The target is the capsid cement protein of Pseudoglutamicibacter cumminsii.

Target sequence: MAMNQLYPEARHIAVAAPNAIESGDPVIIGGLAGVAQTTAGKGETVTIWLDGSYELPVSGTPKTGDVVSLKGKTLAVGTGTAFGVVITADQAAGTAEIVPLGAHNPAAVASS

Starting minibinder sequence: GGLPSPEERERAYQKAESYLQRIEEAENDEELIRLVREMLQEVANNPAFRQAFRSNRELYERFLRVARRYAAIVAEEEAAAQ

Structure prediction before any mutation:
């Protein structure tokens, strides 16, 4: 019987919610860019998925390779706190398949 | 469609490895951006290529690291353009 295993491919983390968060929201908390799996009020624990890709609402006309940023609860191409990278877009639906950047570590992003 | 064949999976792993190596070794930001965009088009359009990342944690983690480098460069360029 598998013990309570954490699968390497299915990363998630529990953190304190800095504000009210609803399940399915894109979030950036403490440098972690991911998707909320649970709903939580401010100060409560929220679980965030850090792996994979997710279909999320995006304003404007995103395309493959765009970097989307999160301002409040809105994802859009442009400046701001980078959330993730677009894989495919469904412009008619106003959504895109986005890979969240996960653990947002500046040292890991160095391009030297 | 159907499941990728063993040969298709192997070609996809080799292609993913090739992209990641070339991106990790890119000589400048312009080359890195071009290669990442090509790789992302392949992820978007090739199921076997997607499967390589989903089935191999080490490849997926390398993909995330290069995506972060890419995102930082693109975001910096967009900020400078304003």

Every structure here is modelled, and every verdict on binding is a prediction drawn from a modelled interface, not a measurement.

Does p.Gln82Arg make the starting design, our first template, a weaker binder? No, predicted binding is essentially unchanged. The binder's last residue sits in a loop and only grazes target Thr79 with either side chain, so the added charge seems to find no partner. The template stays.

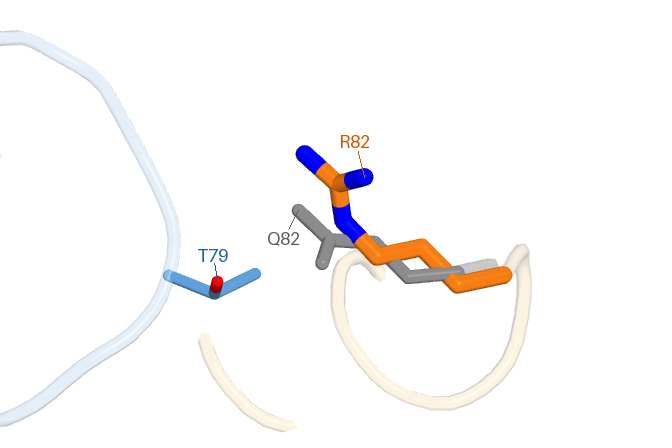
The p.Gln82Arg change beside target Thr79, with the old side chain in gray, the new one in orange and target residues in blue. Each close-up shows one of several predicted models, with close polar atoms joined by dashes; the text counts only contacts that most of the models share.

Would p.Leu40Tyr be a step backward? Yes, predicted binding worsens greatly. In binder helix 2, leucine lightly touches target Thr64, Gly65, Val85 and Ile87, whereas tyrosine presses against Val85 and Ile87. Closer contact need not help: the large ring and its polar hydroxyl may fit poorly beside this hydrophobic patch.

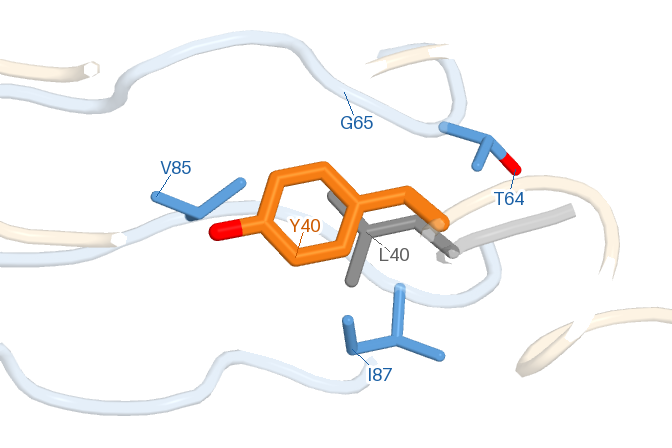
The p.Leu40Tyr change with target Thr64, Gly65, Val85 and Ile87.

If a variant with p.Arg50Tyr, p.Glu61Asp and p.Arg68Tyr were made, would it lose grip? Yes, its grip is expected to loosen. Binder position 50 trades a salt bridge with target Glu97 for hydrogen bonds to Ser53 and Glu97, while position 61 keeps its bridge to target Arg11. Binder Tyr68 lies against target His104, Asn105, Pro106 and Val109, giving up arginine's hydrogen bond to the Leu101 backbone. Either loss could matter, but this step cannot separate them.

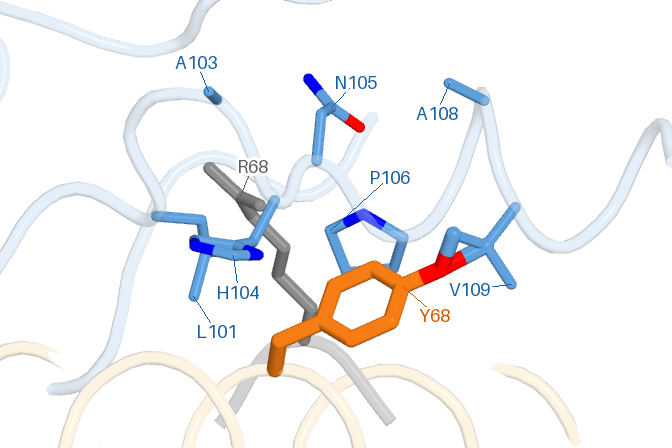
The p.Arg68Tyr change with target Leu101, His104, Asn105, Pro106 and Val109.

Does p.Asp29Tyr weaken the binder? No, modelled binding is about the same. In helix 2, tyrosine reaches target Val109 where aspartate had no steady partner, but binder Ala71 loses contact with target Leu101. Gains and losses may cancel, and the change is not kept.

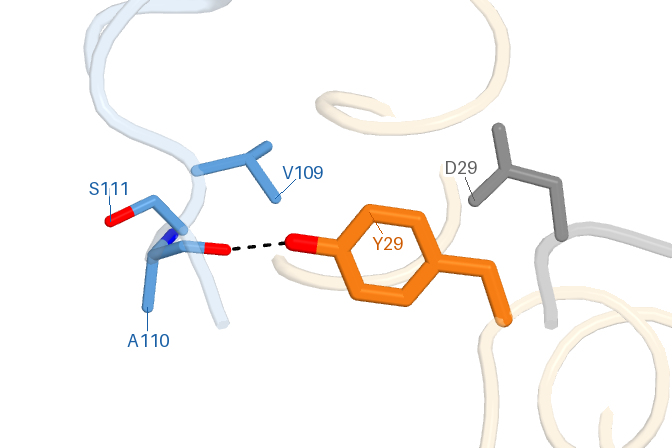
The p.Asp29Tyr change with target Val109, Ala110 and Ser111.

Would p.Arg65Lys set the binder back? No, the prediction is more like standing still. Neither positive side chain makes steady contact with the target from this spot in helix 4, and the template keeps arginine.

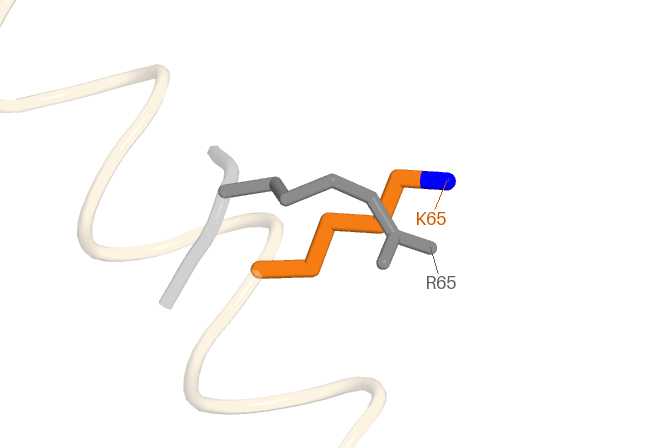
The p.Arg65Lys change, with no target residue near enough to draw.

Would a p.Tyr60His variant lose its hold? No, its predicted hold stays much the same. In helix 4, tyrosine rests against target Asp51 and hydrogen-bonds to the Gly52 backbone. Histidine leans on target Tyr7 instead, apparently an even trade, and is not adopted.

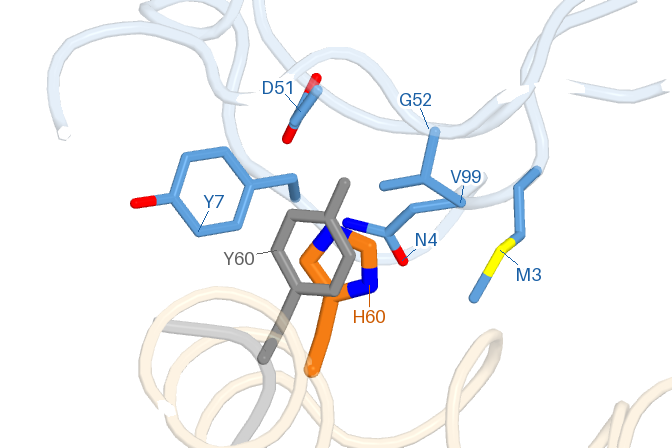
The p.Tyr60His change with target Tyr7, Asp51 and Gly52.

Does p.Ala44Leu make this a weaker binder? Yes, far weaker in the prediction. Alanine in helix 2 nestles against target Ile87, while leucine only brushes target Thr64 and Thr88. Some contacts form elsewhere, but binder Gln41 and Val43 lose theirs and binder Tyr60 loses its hydrogen bond. The extra bulk probably disturbs how the helix sits.

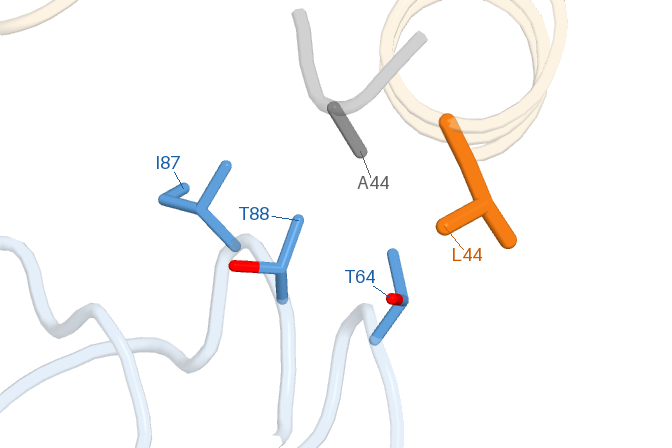
The p.Ala44Leu change with target Thr64, Ile87 and Thr88.

Would p.Tyr60Trp be a step backward? No, it is a predicted step forward. Tryptophan gives up tyrosine's hydrogen bond to target Gly52 but spreads across target Leu6, Tyr7 and Gly52, and binder Phe63 gains contact with target Ile87. The broader ring plausibly buries more surface than tyrosine or histidine can. This variant becomes the template.

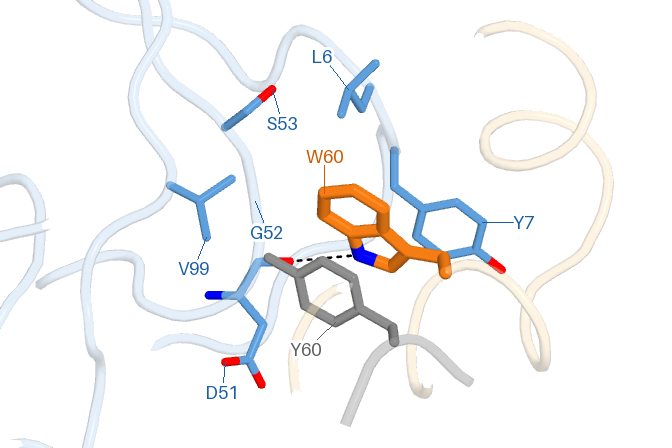
The p.Tyr60Trp change with target Leu6, Tyr7, Asp51 and Gly52.

If the p.Arg54Met variant were made, would it lose grip? Yes, its computed grip loosens sharply. This helix 3 side chain moves from target Leu6 to Tyr7, and binder Trp60 loses Leu6 too. Those contacts alone hardly explain so large a drop; the missing positive charge may contribute.

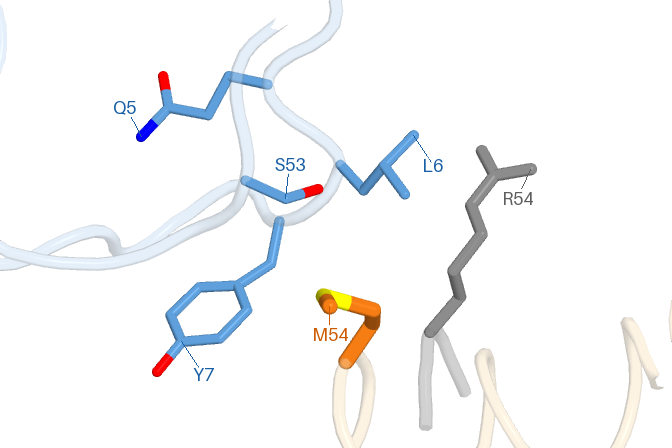
The p.Arg54Met change with target Gln5, Leu6, Tyr7 and Ser53.

Do p.Ala44Ser, p.Phe63Tyr and p.Arg68Phe together weaken the binder? Yes, it is predicted to be far weaker, and it cannot be placed reliably on the target. In the template, Ala44 skims target Ile87, Phe63 meets target Leu6 and Ile87, and Arg68 bonds to the target backbone and forms a salt bridge with target Asp51. Adding hydroxyls near hydrophobic surface or removing those polar bonds could hurt, but no single change can be blamed.

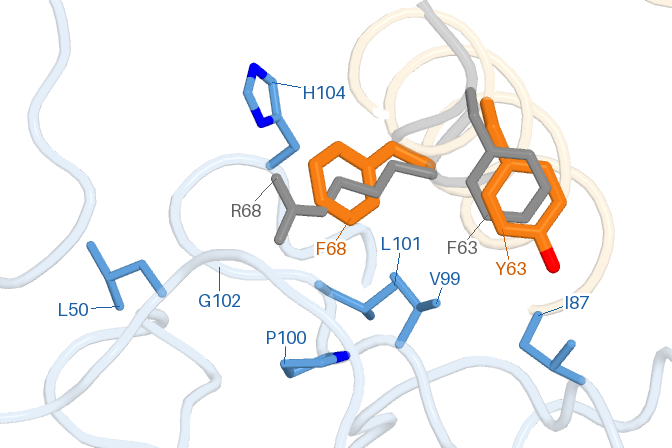
The p.Arg68Phe and p.Phe63Tyr changes with target Leu50, Ile87, Val99, Pro100 and Leu101.

Would combining p.Leu40Ile, p.Arg57Ser and p.Ala72Met be a setback? No, predicted binding stays about level. Binder Ile40 sits closer against target Thr64 and Ile87 than leucine does. Meanwhile, position 57 keeps only a faint touch on target Tyr7, and position 72 leaves target Pro106 to graze Leu101. These effects may balance, and the template stands.

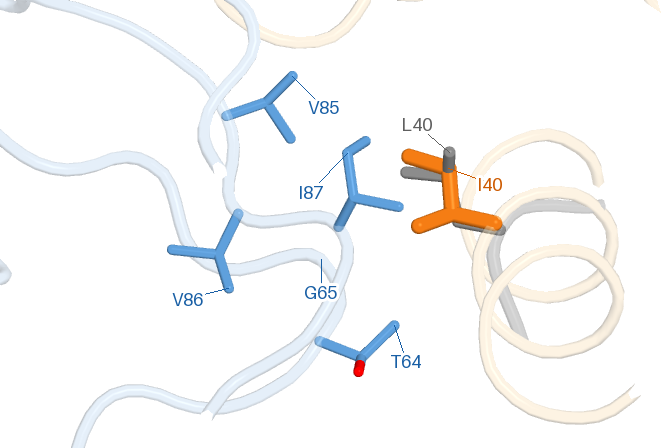
The p.Leu40Ile change with target Thr64, Gly65, Val85, Val86 and Ile87.

Would a variant carrying p.Gln41Arg, p.Val43Ala and p.Ala75Pro lose its hold? Yes, its hold is expected to loosen greatly. Binder positions 41 and 43 now scarcely reach target Thr64 and Ile87, and position 75 drifts from target Val67 and Ala82 toward Gly78. The whole binder shifts, breaking the salt bridge from its Arg50 to target Glu97. Proline may distort helix 4, though its effect is not isolated.

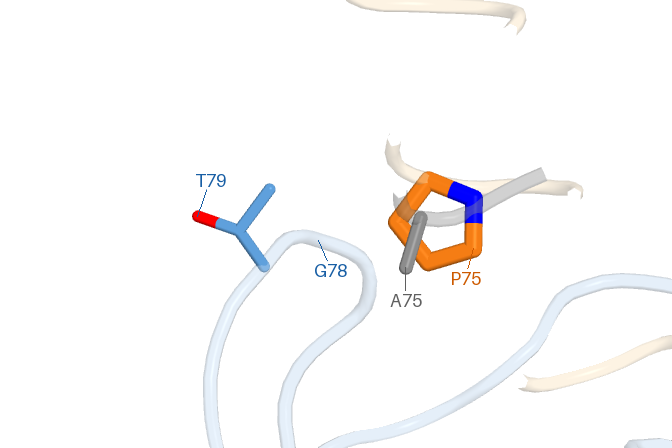
The p.Ala75Pro change with target Gly78 and Thr79, the old binder overlaid on the new pose.

Do p.Leu40Lys, p.Arg57His and p.Phe63Tyr make a weaker binder? Yes, a far weaker one by prediction, with no trustworthy arrangement from which to read new contacts. Lysine puts a charge where leucine borders target Val85, Val86 and Ile87, and histidine replaces an arginine resting on target Tyr7. Both steps containing p.Phe63Tyr so far fare badly, which casts suspicion on its hydroxyl without proving it responsible.

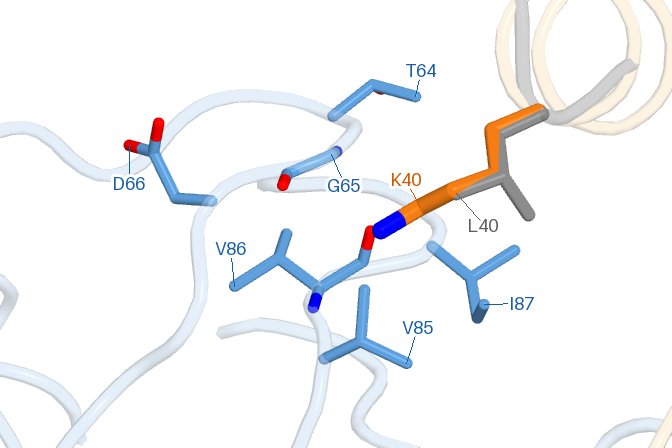
The p.Leu40Lys change with target Thr64, Asp66, Val85 and Ile87, the variant overlaid on the template's pose.

Would p.Tyr70Asn be a step backward? Yes, modelled binding worsens severely. In helix 4, tyrosine lies against target Gly65 and Val85 and hydrogen-bonds to the Gly65 backbone. Asparagine merely skims target Gly65 and Val67, and the binder settles differently. It seems too short to supply either the ring's packing or the hydroxyl's bond.

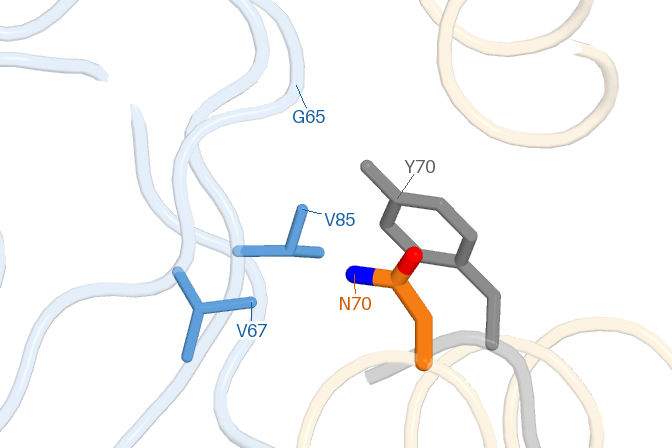
The p.Tyr70Asn change with target Gly65, Val67 and Val85.

If p.Arg57Glu, p.Glu61Arg and p.Arg68Gln were made together, would the binder lose grip? No, its grip is predicted to tighten. Binder position 57 still rests on target Tyr7, and position 61 has no steady partner before or after. Binder Gln68 gives up arginine's salt bridge to target Asp51 and its bond to the Leu101 backbone, but keeps hydrogen bonds to the backbone of target Leu50 and Pro100 and fits against Val99, Leu101 and His104. Binder Arg54 also takes over from Arg50 in pairing with target Glu97. A neutral amide may suit this partly hydrophobic site, but the credit belongs to the three changes jointly, and all enter the template.

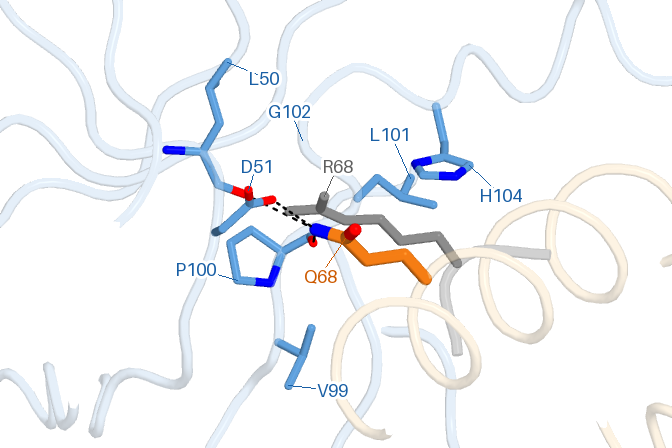
The p.Arg68Gln change with target Leu50, Asp51, Val99, Pro100, Leu101 and His104.

Do p.Glu58Tyr, p.Leu64Ile and p.Ala67Val weaken the binder? No, computed binding hardly moves. Binder position 58 stays out of steady contact, Ile64 meets target Gly52 and Val99 as leucine does, and binder Val67 sits more snugly than alanine against target Val85 and Val99. The closer packing brings no evident gain, so the template is retained.

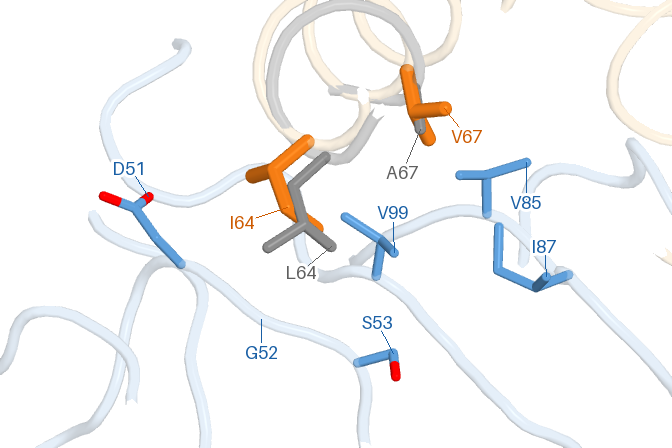
The p.Leu64Ile and p.Ala67Val changes with target Gly52, Val85 and Val99.

Would p.Trp60Tyr, p.Leu64Ser and p.Gln68Thr set the binder back? Yes, predicted binding worsens. Binder Tyr60 makes broad contact, including a hydrogen bond to target Gly52, but Ser64 loses leucine's packing against target Gly52 and Val99. Binder Thr68 keeps only target His104, without glutamine's backbone bonds, and the binder shifts. The shorter side chains at 64 and 68 may fail to reach, though losing tryptophan could also count.

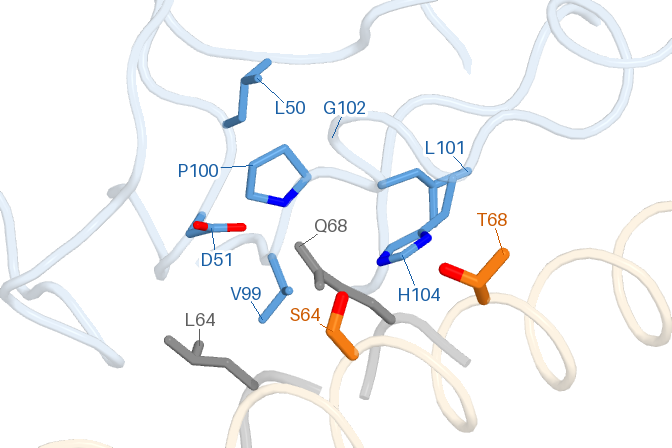
The p.Gln68Thr and p.Leu64Ser changes with target Leu50, Val99, Pro100 and His104.

If the p.Arg54Lys variant were made, would it lose grip? No, its expected grip stays about the same. Lysine preserves the salt bridge with target Glu97 and adds a hydrogen bond to target Ser53, while binder Arg50 rejoins Glu97. Set beside methionine on the earlier template, this suggests that positive charge matters here. The template keeps arginine.

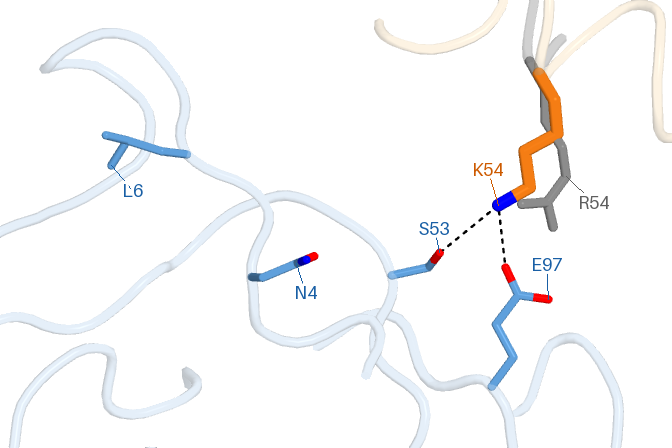
The p.Arg54Lys change with target Asn4, Leu6, Ser53 and Glu97.

The best design overall carries p.Arg57Glu, p.Tyr60Trp, p.Glu61Arg and p.Arg68Gln. It is predicted to bind far better than the starting design, and its interface is modelled with confidence.

Final sequence: GGLPSPEERERAYQKAESYLQRIEEAENDEELIRLVREMLQEVANNPAFRQAFRSNEELWRRFLRVAQRYAAIVAEEEAAAQ

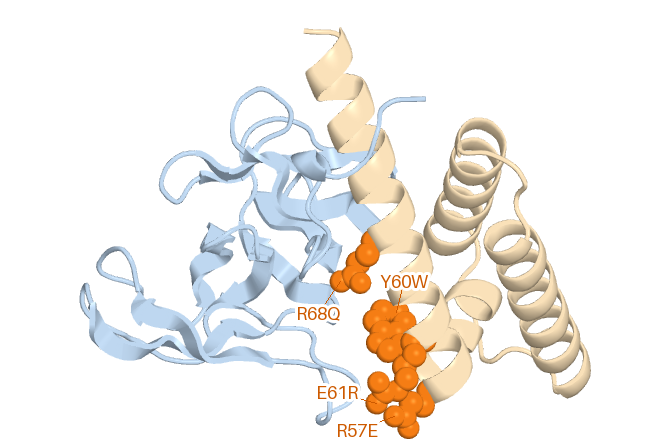
The whole final complex, with the target in pale blue, the binder in pale orange and the side chains that differ from the start as orange spheres.

The predictions favor an interface carried by binder helix 4, combining hydrophobic packing with hydrogen bonds to the target's backbone. On the binder, they favor tryptophan at 60, tyrosine at 70 to reach target Gly65 and Val85, and glutamine at 68 for the backbone of target Leu50 and Pro100, although glutamine's gain is seen only together with binder Glu57 and Arg61. Phenylalanine at 63 and leucine or isoleucine at 64 cover target Ile87 and Val99. Outside that helix, they favor arginine or lysine at 54 near target Glu97, leucine or isoleucine at 40, and a small alanine at 44.

They disfavor tyrosine at binder position 40, added bulk at 44, an uncharged methionine at 54 and a short side chain at 70. Less certainly, because these changes come only in combinations, they also disfavor a charge at 40, a hydroxyl at 63, small polar residues at 64 and 68, and proline in helix 4.